User: The target is Microcin J25-processing protein McjB C-terminal domain-containing protein, from Morganellaceae: MPPAAPKLIDIAHKARLILDGLLTHCEVASTKGTCLYASLMLAAMLTRGGFPTRIRGGDGDTDGGLFTQSSRHGHYWCEASSDDGNFIVDLTADQFGFEKVVMKRTNAIDWPHYIPGCQETVDLHVSLNLDK

The starting minibinder is: GATLEERAQGAIDRVYATYDAEVRYVVGVVALKLLQMAVAHLGPERVRESKRALARPIDEARADIERLRRQ

Predicted structure:
């Protein structure tokens, strides 16, 4: 399976550096509670970089989310399309003990598992957080 | 090492040097959201001051988006 495009990887890491700067400015010590905001920024950067992107998410219960071997979480992340396939890109999984930038194919079987919830619900939350 | 303010300013400067108005707008809105999350910790006055400082960059980015869409 081909690896993610270098430009996609580069944008994701630059987006995390920007997020870290903003967290430092606000004196926020961790990424807990920031997943939607991080996803908004990442989706804008990926889209402007030439990668069609959708924000995904779930409640960690009956409507999608992020799942580990031992826990489940409400979460938001990005799903980016490229010539090399579709990728999950997540800037805030370090709150759950994973890397600062998680990037993997949408069909990857390794943990954590990203299960998309109702897209209408996610899109509503996105809209409400970009309005004013 | 660099101060907290210097690191934060460096991130903002990189956005303005690198990205178009649409990205700058979203980053500005995200900064406002993060400041609001931090109000209990930072205090309302510091949050108000920081939000005030973001108002002009956000308004400028919005205006640039509207101008480009009219072309």
């Amino acid at each position: 399976m081909p690896p993610a495009a270098p430009k996609l990887i580069d944008i994701a890491h630059k987006a995390r550096l920007i997020l870290d700067g903003l967290l430092t400015h606000c004196e926020v010590a961790s990424t807990k509670g920031t997943c939607l905001y991080a996803s908004l920024m990442l989706a804008a950067m990926l889209t402007r970089g030439g990668f069609p992107t959708r924000i995904r998410g779930g409640d960690g219960d009956t409507d999608g989310g992020l799942f580990t071997q031992s826990s489940r979480h409400g979460h938001y992340w990005c799903e980016a399309s490229s010539d090399d396939g579709n990728f999950i890109v997540d800037l805030t999984a370090d709150q759950f003990g994973f890397e600062k930038v998680v990037m993997k194919r949408t069909n990857a079987i390794d943990w954590p598992h990203y299960i998309p919830g109702c897209q209408e619900t996610v899109d509503l939350h996105v809209s409400l957080n970009l309005d004013k | 090492g660099a101060t907290l303010e210097e690191r934060a300013q460096g991130a903002i400067d990189r956005v303005y040097a690198t990205y178009d108005a649409e990205v700058r707008y979203v980053v500005g809105v995200v900064a406002l959201k993060l400041l609001q999350m931090a109000v209990a910790h930072l205090g309302p006055e510091r949050v108000r001051e920081s939000k005030r400082a973001l108002a002009r960059p956000i308004d400028e980015a919005r205006a640039d988006i509207e101008r480009l869409r009219r072309q």

What is the site like?

Reply: Target helices supply a largely nonpolar surface, including Ile18, Leu22, Leu23, Cys26, Tyr37, Leu40, Met41, Ala44, Met45 and Leu130, along with His25, Arg48 and Asn129. Loops add Glu27, Gly33, Thr34 and Lys132. The binder has three helices and meets the site mainly through its second. All structures and changes in binding here are predicted, not measured.

User: Take the starting design as the template, meaning the best so far. What happens with glycine in place of Leu4, phenylalanine in place of Val23, glutamate in place of Leu34 and serine in place of Ala38?

Reply: This variant is predicted to bind far worse and is dropped. It has no reliable docked position. In the template, Val23 touches the target's Ala44, Met45 and Arg48, while Leu34 touches its Leu22, Leu23, Cys26 and Thr34. Crowding the first patch or burying a charge in the second could be costly, but no mutation is isolated.

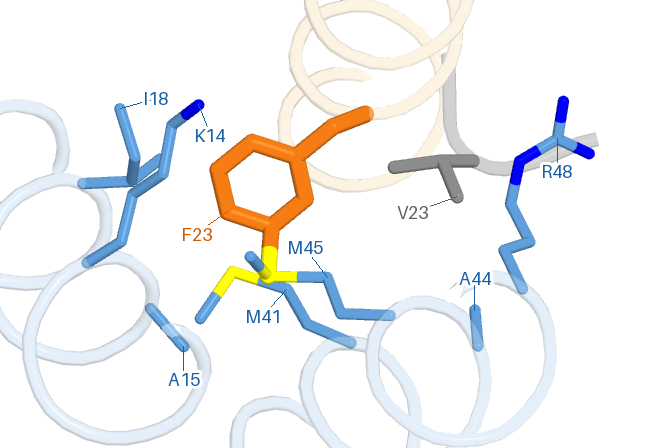
Phenylalanine in place of Val23 near target Ala44, Met45 and Arg48, with the old side chain gray, the new one orange and target residues blue. Throughout, dashed lines are the polar contacts of just the one model drawn; some don't hold up in repeat predictions, and the text doesn't count them.

User: What about arginine in place of Met37, on the second helix?

Reply: Predicted binding is about the same, so the template stays. Methionine lies against the target's Gly33, Thr34 and Tyr37, and arginine keeps only Tyr37. Elsewhere, binder Leu34 gains contact with that tyrosine, while binder Glu22 loses its salt bridge to target Arg48.

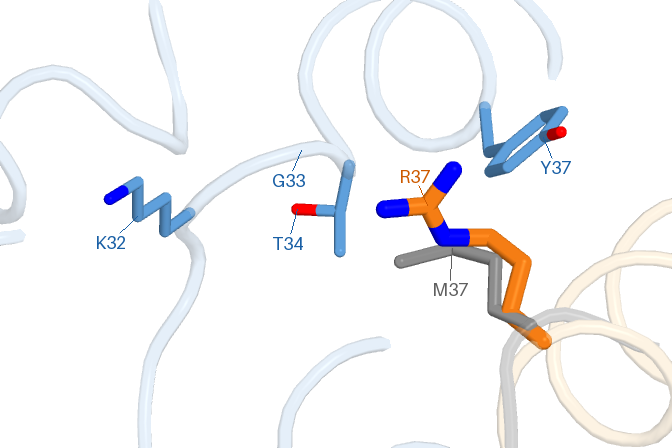
Arginine in place of Met37, with target Gly33, Thr34 and Tyr37.

User: And valine in place of Ala11, isoleucine in place of Arg14, aspartate in place of Lys33 and alanine in place of Arg46?

Reply: The predicted effect is strongly positive, and this becomes the template. On the first helix, Val11 reaches the target's His25, and Ile14 covers its Gly21 and Leu22, where arginine had no lasting contact. Asp33 stays against target Tyr37, hydrogen-bonds to Asn129 and forms a salt bridge with Lys132. Ala46 gives up the bridge to target Glu27, but binder Arg7 forms one. Added nonpolar contact and better charge matching are both plausible causes, though the credit cannot be divided.

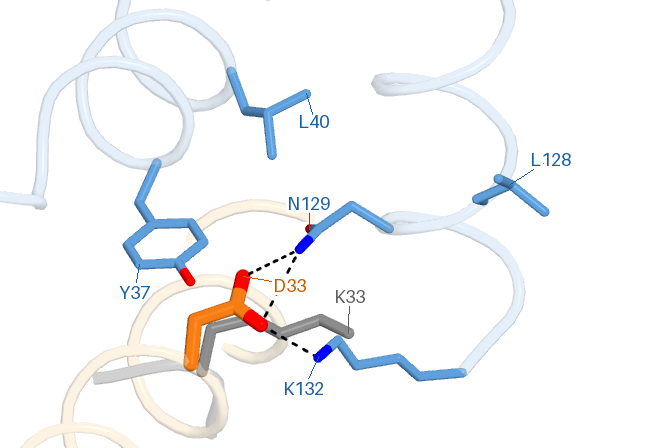
Aspartate in place of Lys33, with target Tyr37, Asn129 and Lys132.

User: What does valine in place of Ser50 do?

Reply: It is expected to make little difference and is not kept. Neither side chain at this third-helix position stays in touch with the target.

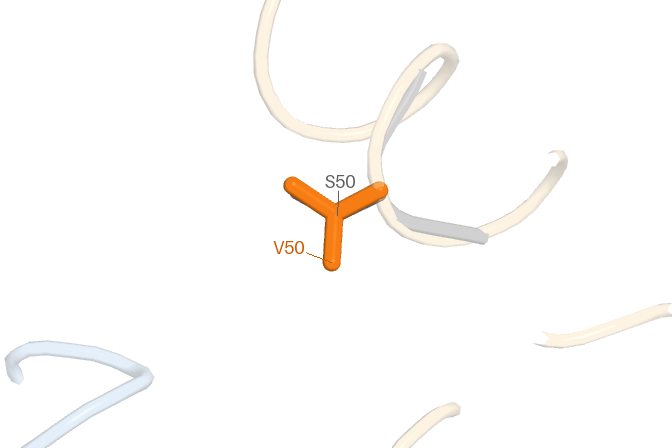
Valine in place of Ser50, with no target residue near enough to draw.

User: How about methionine in place of Val23?

Reply: That is expected to hurt, so valine stays. Methionine meets the same target residues, Ala44, Met45 and Arg48, while neighboring binder Glu22 loses contact with Arg48. A longer side chain may fit awkwardly where a compact one already reaches those partners.

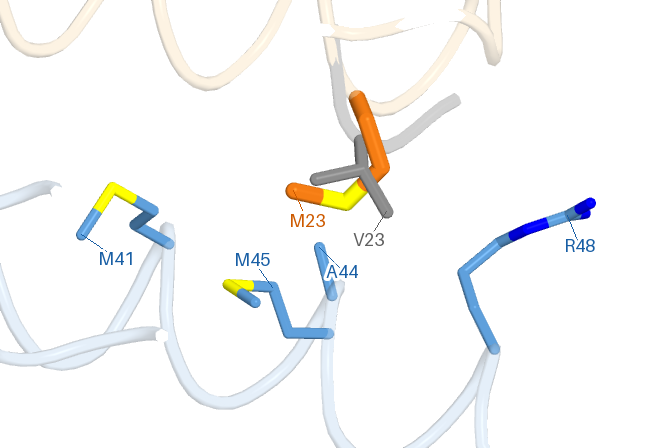
Methionine in place of Val23, with target Ala44, Met45 and Arg48.

User: And phenylalanine in place of Leu42?

Reply: The variant is expected to be a much weaker binder and is set aside. Both side chains, on the second helix, rest against the target's Glu27, and the contacts do not explain the loss.

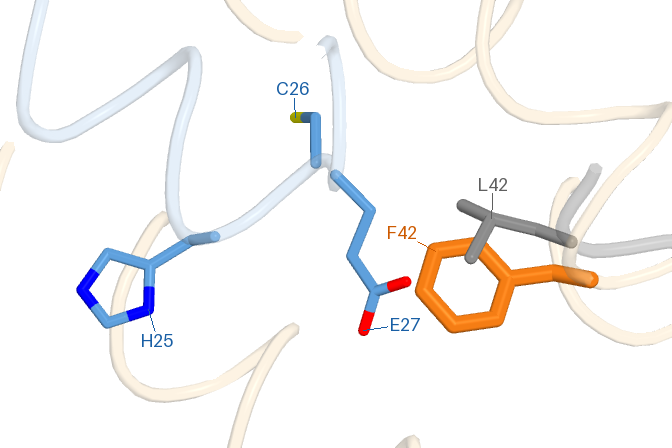
Phenylalanine in place of Leu42, with target His25, Cys26 and Glu27.

User: What of glutamate in place of Asp20, arginine in place of Glu22, isoleucine in place of Val23 and methionine in place of Leu35?

Reply: Together they are predicted to impair binding severely, and none is kept. The variant cannot be placed on the target with confidence. In the template, Asp20, Glu22 and Val23 gather around target Arg48, and Leu35 touches target Cys26. Arg22 could repel that arginine, but any of the mutations might contribute.

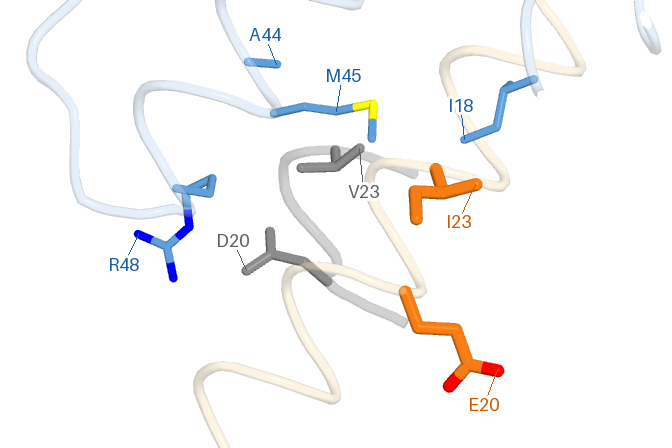
Isoleucine in place of Val23 and glutamate in place of Asp20, laid onto the template's pose near target Met45 and Arg48.

User: How does tyrosine in place of Arg7 fare?

Reply: It is predicted to bind much worse, so arginine remains. Arg7, on the first helix, touches the target's His25 and pairs with its Glu27. Tyrosine touches Leu22, His25 and Cys26 but cannot make the salt bridge. Binder Val11 also loses His25, and Ile14 loses Gly21 and Leu22, suggesting that the ring unsettles this helix.

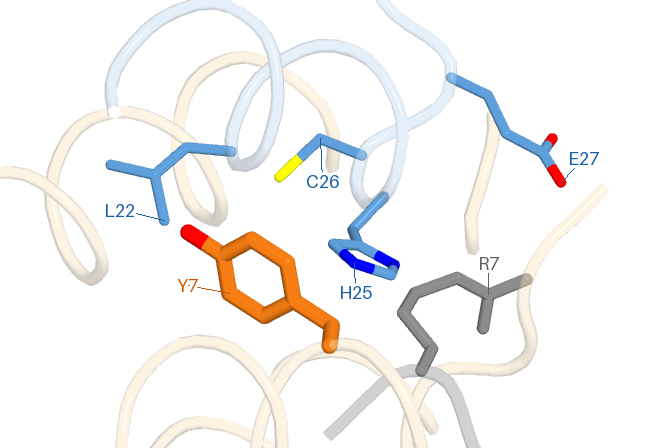
Tyrosine in place of Arg7, with target Leu22, His25, Cys26 and Glu27.

User: Suppose it has valine in place of Asp33, valine in place of Leu34, alanine in place of Met37 and leucine in place of Arg62?

Reply: The predicted effect is strongly negative, and the template stands. Val33 keeps the target's Tyr37 but loses the polar links to Asn129 and Lys132. Val34 retains only Cys26 from leucine's patch, and neither Ala37 nor Leu62 holds a contact. Polar pairing and nonpolar coverage shrink together, so their costs cannot be separated.

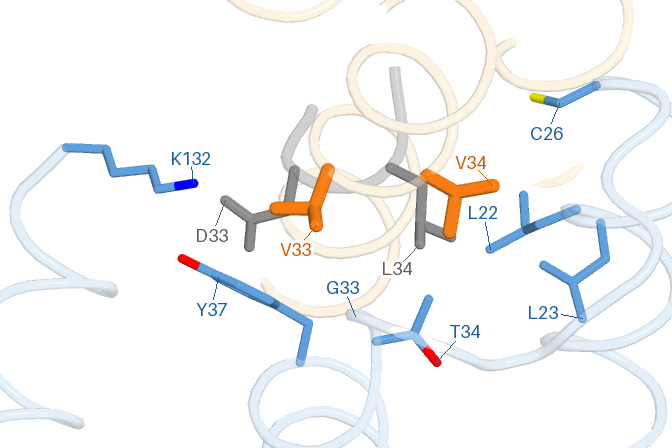
Valine in place of Leu34 and of Asp33, with target Leu22, Cys26, Tyr37 and Lys132.

User: What about glutamate in place of Gly10, aspartate in place of Glu22, serine in place of Ala31 and phenylalanine in place of Leu34?

Reply: This set is expected to hurt greatly and is discarded. Glu10 hydrogen-bonds to the target's His25, but binder Arg7 and Val11 lose contact with it. Asp22 only grazes target Arg48, and Ser31 only grazes target Leu22. Phe34 reaches the target's Leu19 and Tyr37 while losing Cys26. The new contacts may displace more useful ones, though no single cause is clear.

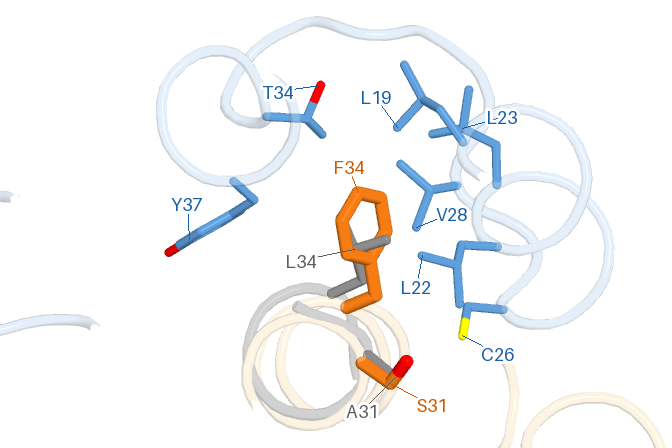
Phenylalanine in place of Leu34 and serine in place of Ala31, with target Leu19, Leu22, Cys26 and Tyr37.

User: What does arginine in place of Met37 do on the current template?

Reply: Here it is predicted to improve binding, and the variant becomes the template. Arginine keeps methionine's contact with the target's Tyr37 and hydrogen-bonds to the backbone of Gly33. Binder Ala2 gains a backbone hydrogen bond to target Glu27, although Asp33 loses its bond to target Asn129. This mutation was neutral in the starting design. Perhaps having aspartate rather than lysine one helical turn away makes a positive charge more welcome.

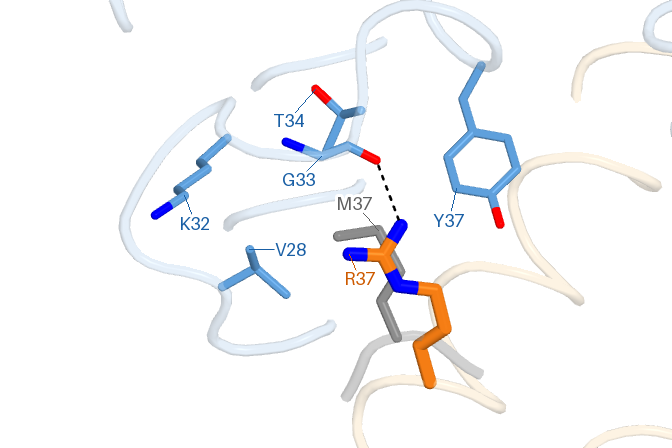
Arginine in place of Met37, with target Gly33, Thr34 and Tyr37.

User: And glutamate in place of Asp20, by itself?

Reply: It is expected to be a far weaker binder, so aspartate stays. No dependable binding position emerges. Asp20, in the loop before the second helix, forms a salt bridge with the target's Arg48. Glutamate has the same charge, so its extra length may spoil the pairing or the loop's shape. This mutation alone might account for the large predicted loss in the earlier variant containing it.

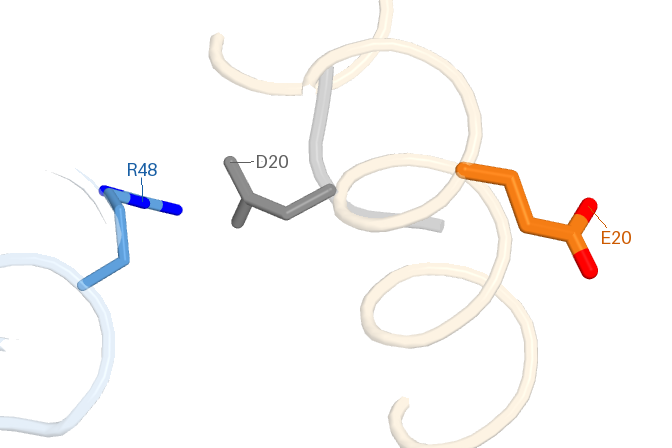
Glutamate in place of Asp20, laid onto the template's pose beside target Arg48.

User: What happens with tyrosine in place of Leu34?

Reply: The variant is predicted to bind far worse and is dropped. Leucine now touches the target's Leu22, Leu23 and Tyr37. Tyrosine adds Leu19, Cys26 and Thr34, with a hydrogen bond to the Thr34 backbone. However, binder Val27 loses target Ile18, and Val30 loses Leu40 and Met41. The ring may prop the helix away from the surface, which would also fit the variant containing phenylalanine here.

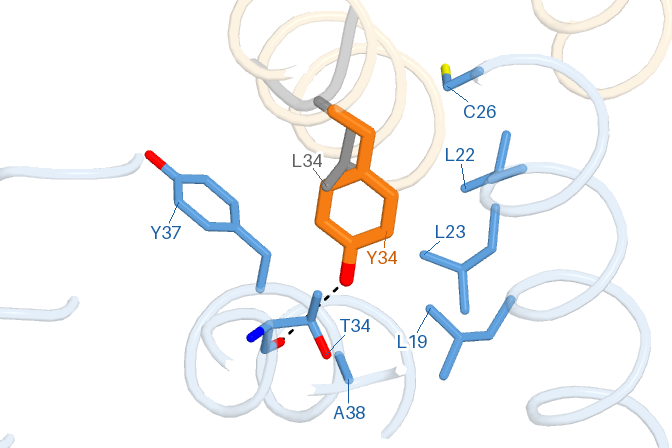
Tyrosine in place of Leu34, with target Leu19, Leu22, Thr34 and Tyr37.

User: How about glutamate in place of Tyr25?

Reply: That is expected to hurt badly, so tyrosine is retained. From the second helix, Tyr25 hydrogen-bonds to the backbone of the target's Leu130, whereas glutamate finds no stable partner. Binder Val26 also loses Leu130, and Val30 loses target Leu40. The tyrosine probably helps secure this edge of the interface.

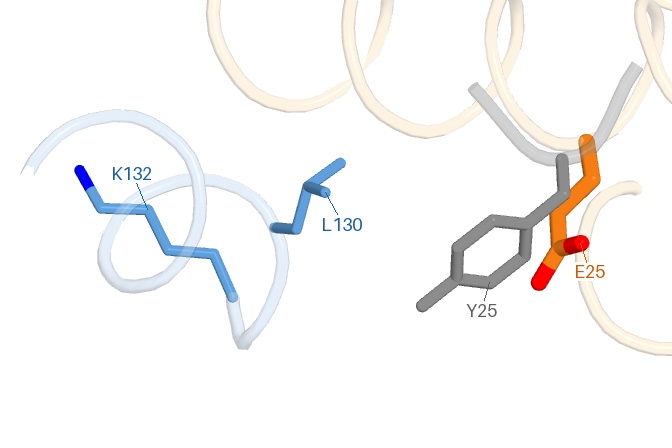
Glutamate in place of Tyr25, with target Leu130 and Lys132.

User: And methionine in place of Leu34?

Reply: The predicted effect is roughly neutral, and leucine stays. Methionine preserves the contacts with the target's Leu22, Leu23 and Tyr37 and adds Leu19. Being flexible, nonpolar and close to leucine in size, it can presumably fit without disturbing its neighbors.

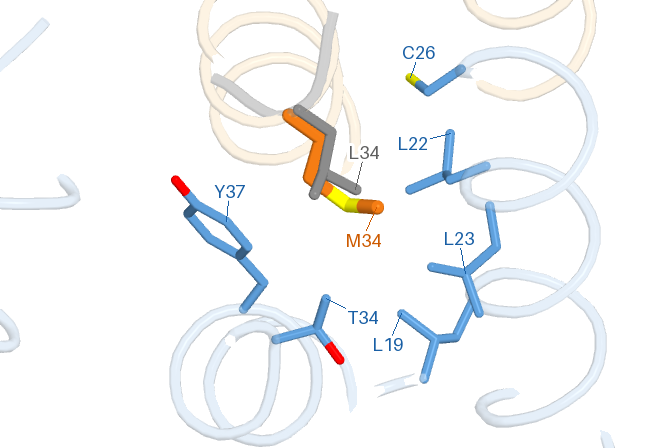
Methionine in place of Leu34, with target Leu19, Leu22, Leu23 and Tyr37.

User: What about histidine in place of Ile14, aspartate in place of Glu22, arginine in place of Tyr25 and alanine in place of Asp33?

Reply: They are predicted to impair binding greatly and are not adopted. The binder shifts on the target. His14 touches target Ile18 instead of Gly21, Leu22 and His25. Asp22 loses the salt bridge to Arg48, Arg25 the hydrogen bond to Leu130, and Ala33 the bridge to Lys132. With so many anchors gone, none can be singled out.

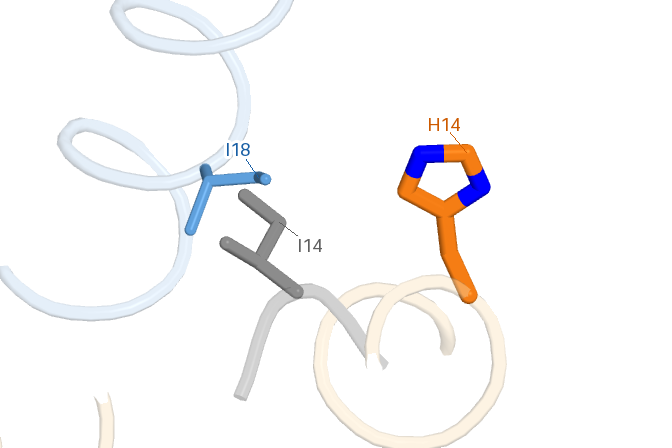
Histidine in place of Ile14 near target Ile18, with the old binder laid onto the new pose.

User: Which design comes out best overall?

Reply: The one carrying Val11, Ile14, Asp33, Arg37 and Ala46. It has a confidently modelled interface and is predicted to bind far better than the start.

Its sequence is: GATLEERAQGVIDIVYATYDAEVRYVVGVVALDLLQRAVAHLGPEAVRESKRALARPIDEARADIERLRRQ

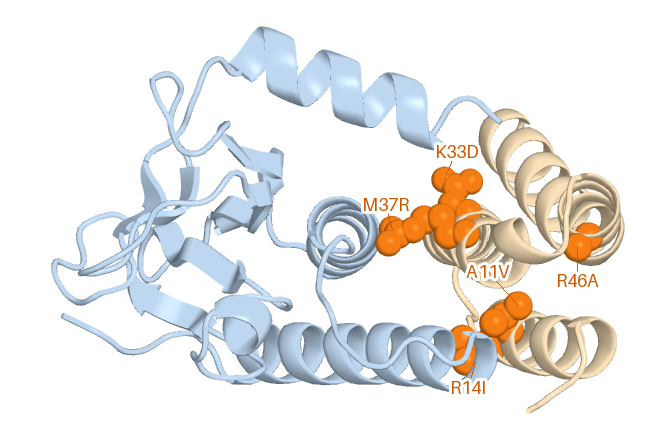
The whole final complex, with the target pale blue, the binder pale orange and side chains that differ from the start as orange spheres.

User: What does this target want from a binder?

Reply: The predictions favor a second helix of modest nonpolar side chains. Binder Val23, Val26, Val27 and Val30 cover the target's surface around Leu40, Met41 and Ala44, and leucine or methionine at position 34 meets its Leu22, Leu23 and Tyr37. Val11 and Ile14 extend the coverage from the first helix, though they arrived as part of a group.

Around that core, they favor matched polar partners: binder Arg7 for target Glu27, Asp20 and Glu22 for Arg48, Asp33 for Lys132, Tyr25 for the Leu130 backbone and, in this setting, Arg37 for the Gly33 backbone.

They disfavor lengthening Asp20 or Val23, replacing Tyr25 with a charged residue, and placing aromatic rings at binder positions 7, 34 or 42. Extra contacts at one position are a poor trade when the rest of the interface loosens.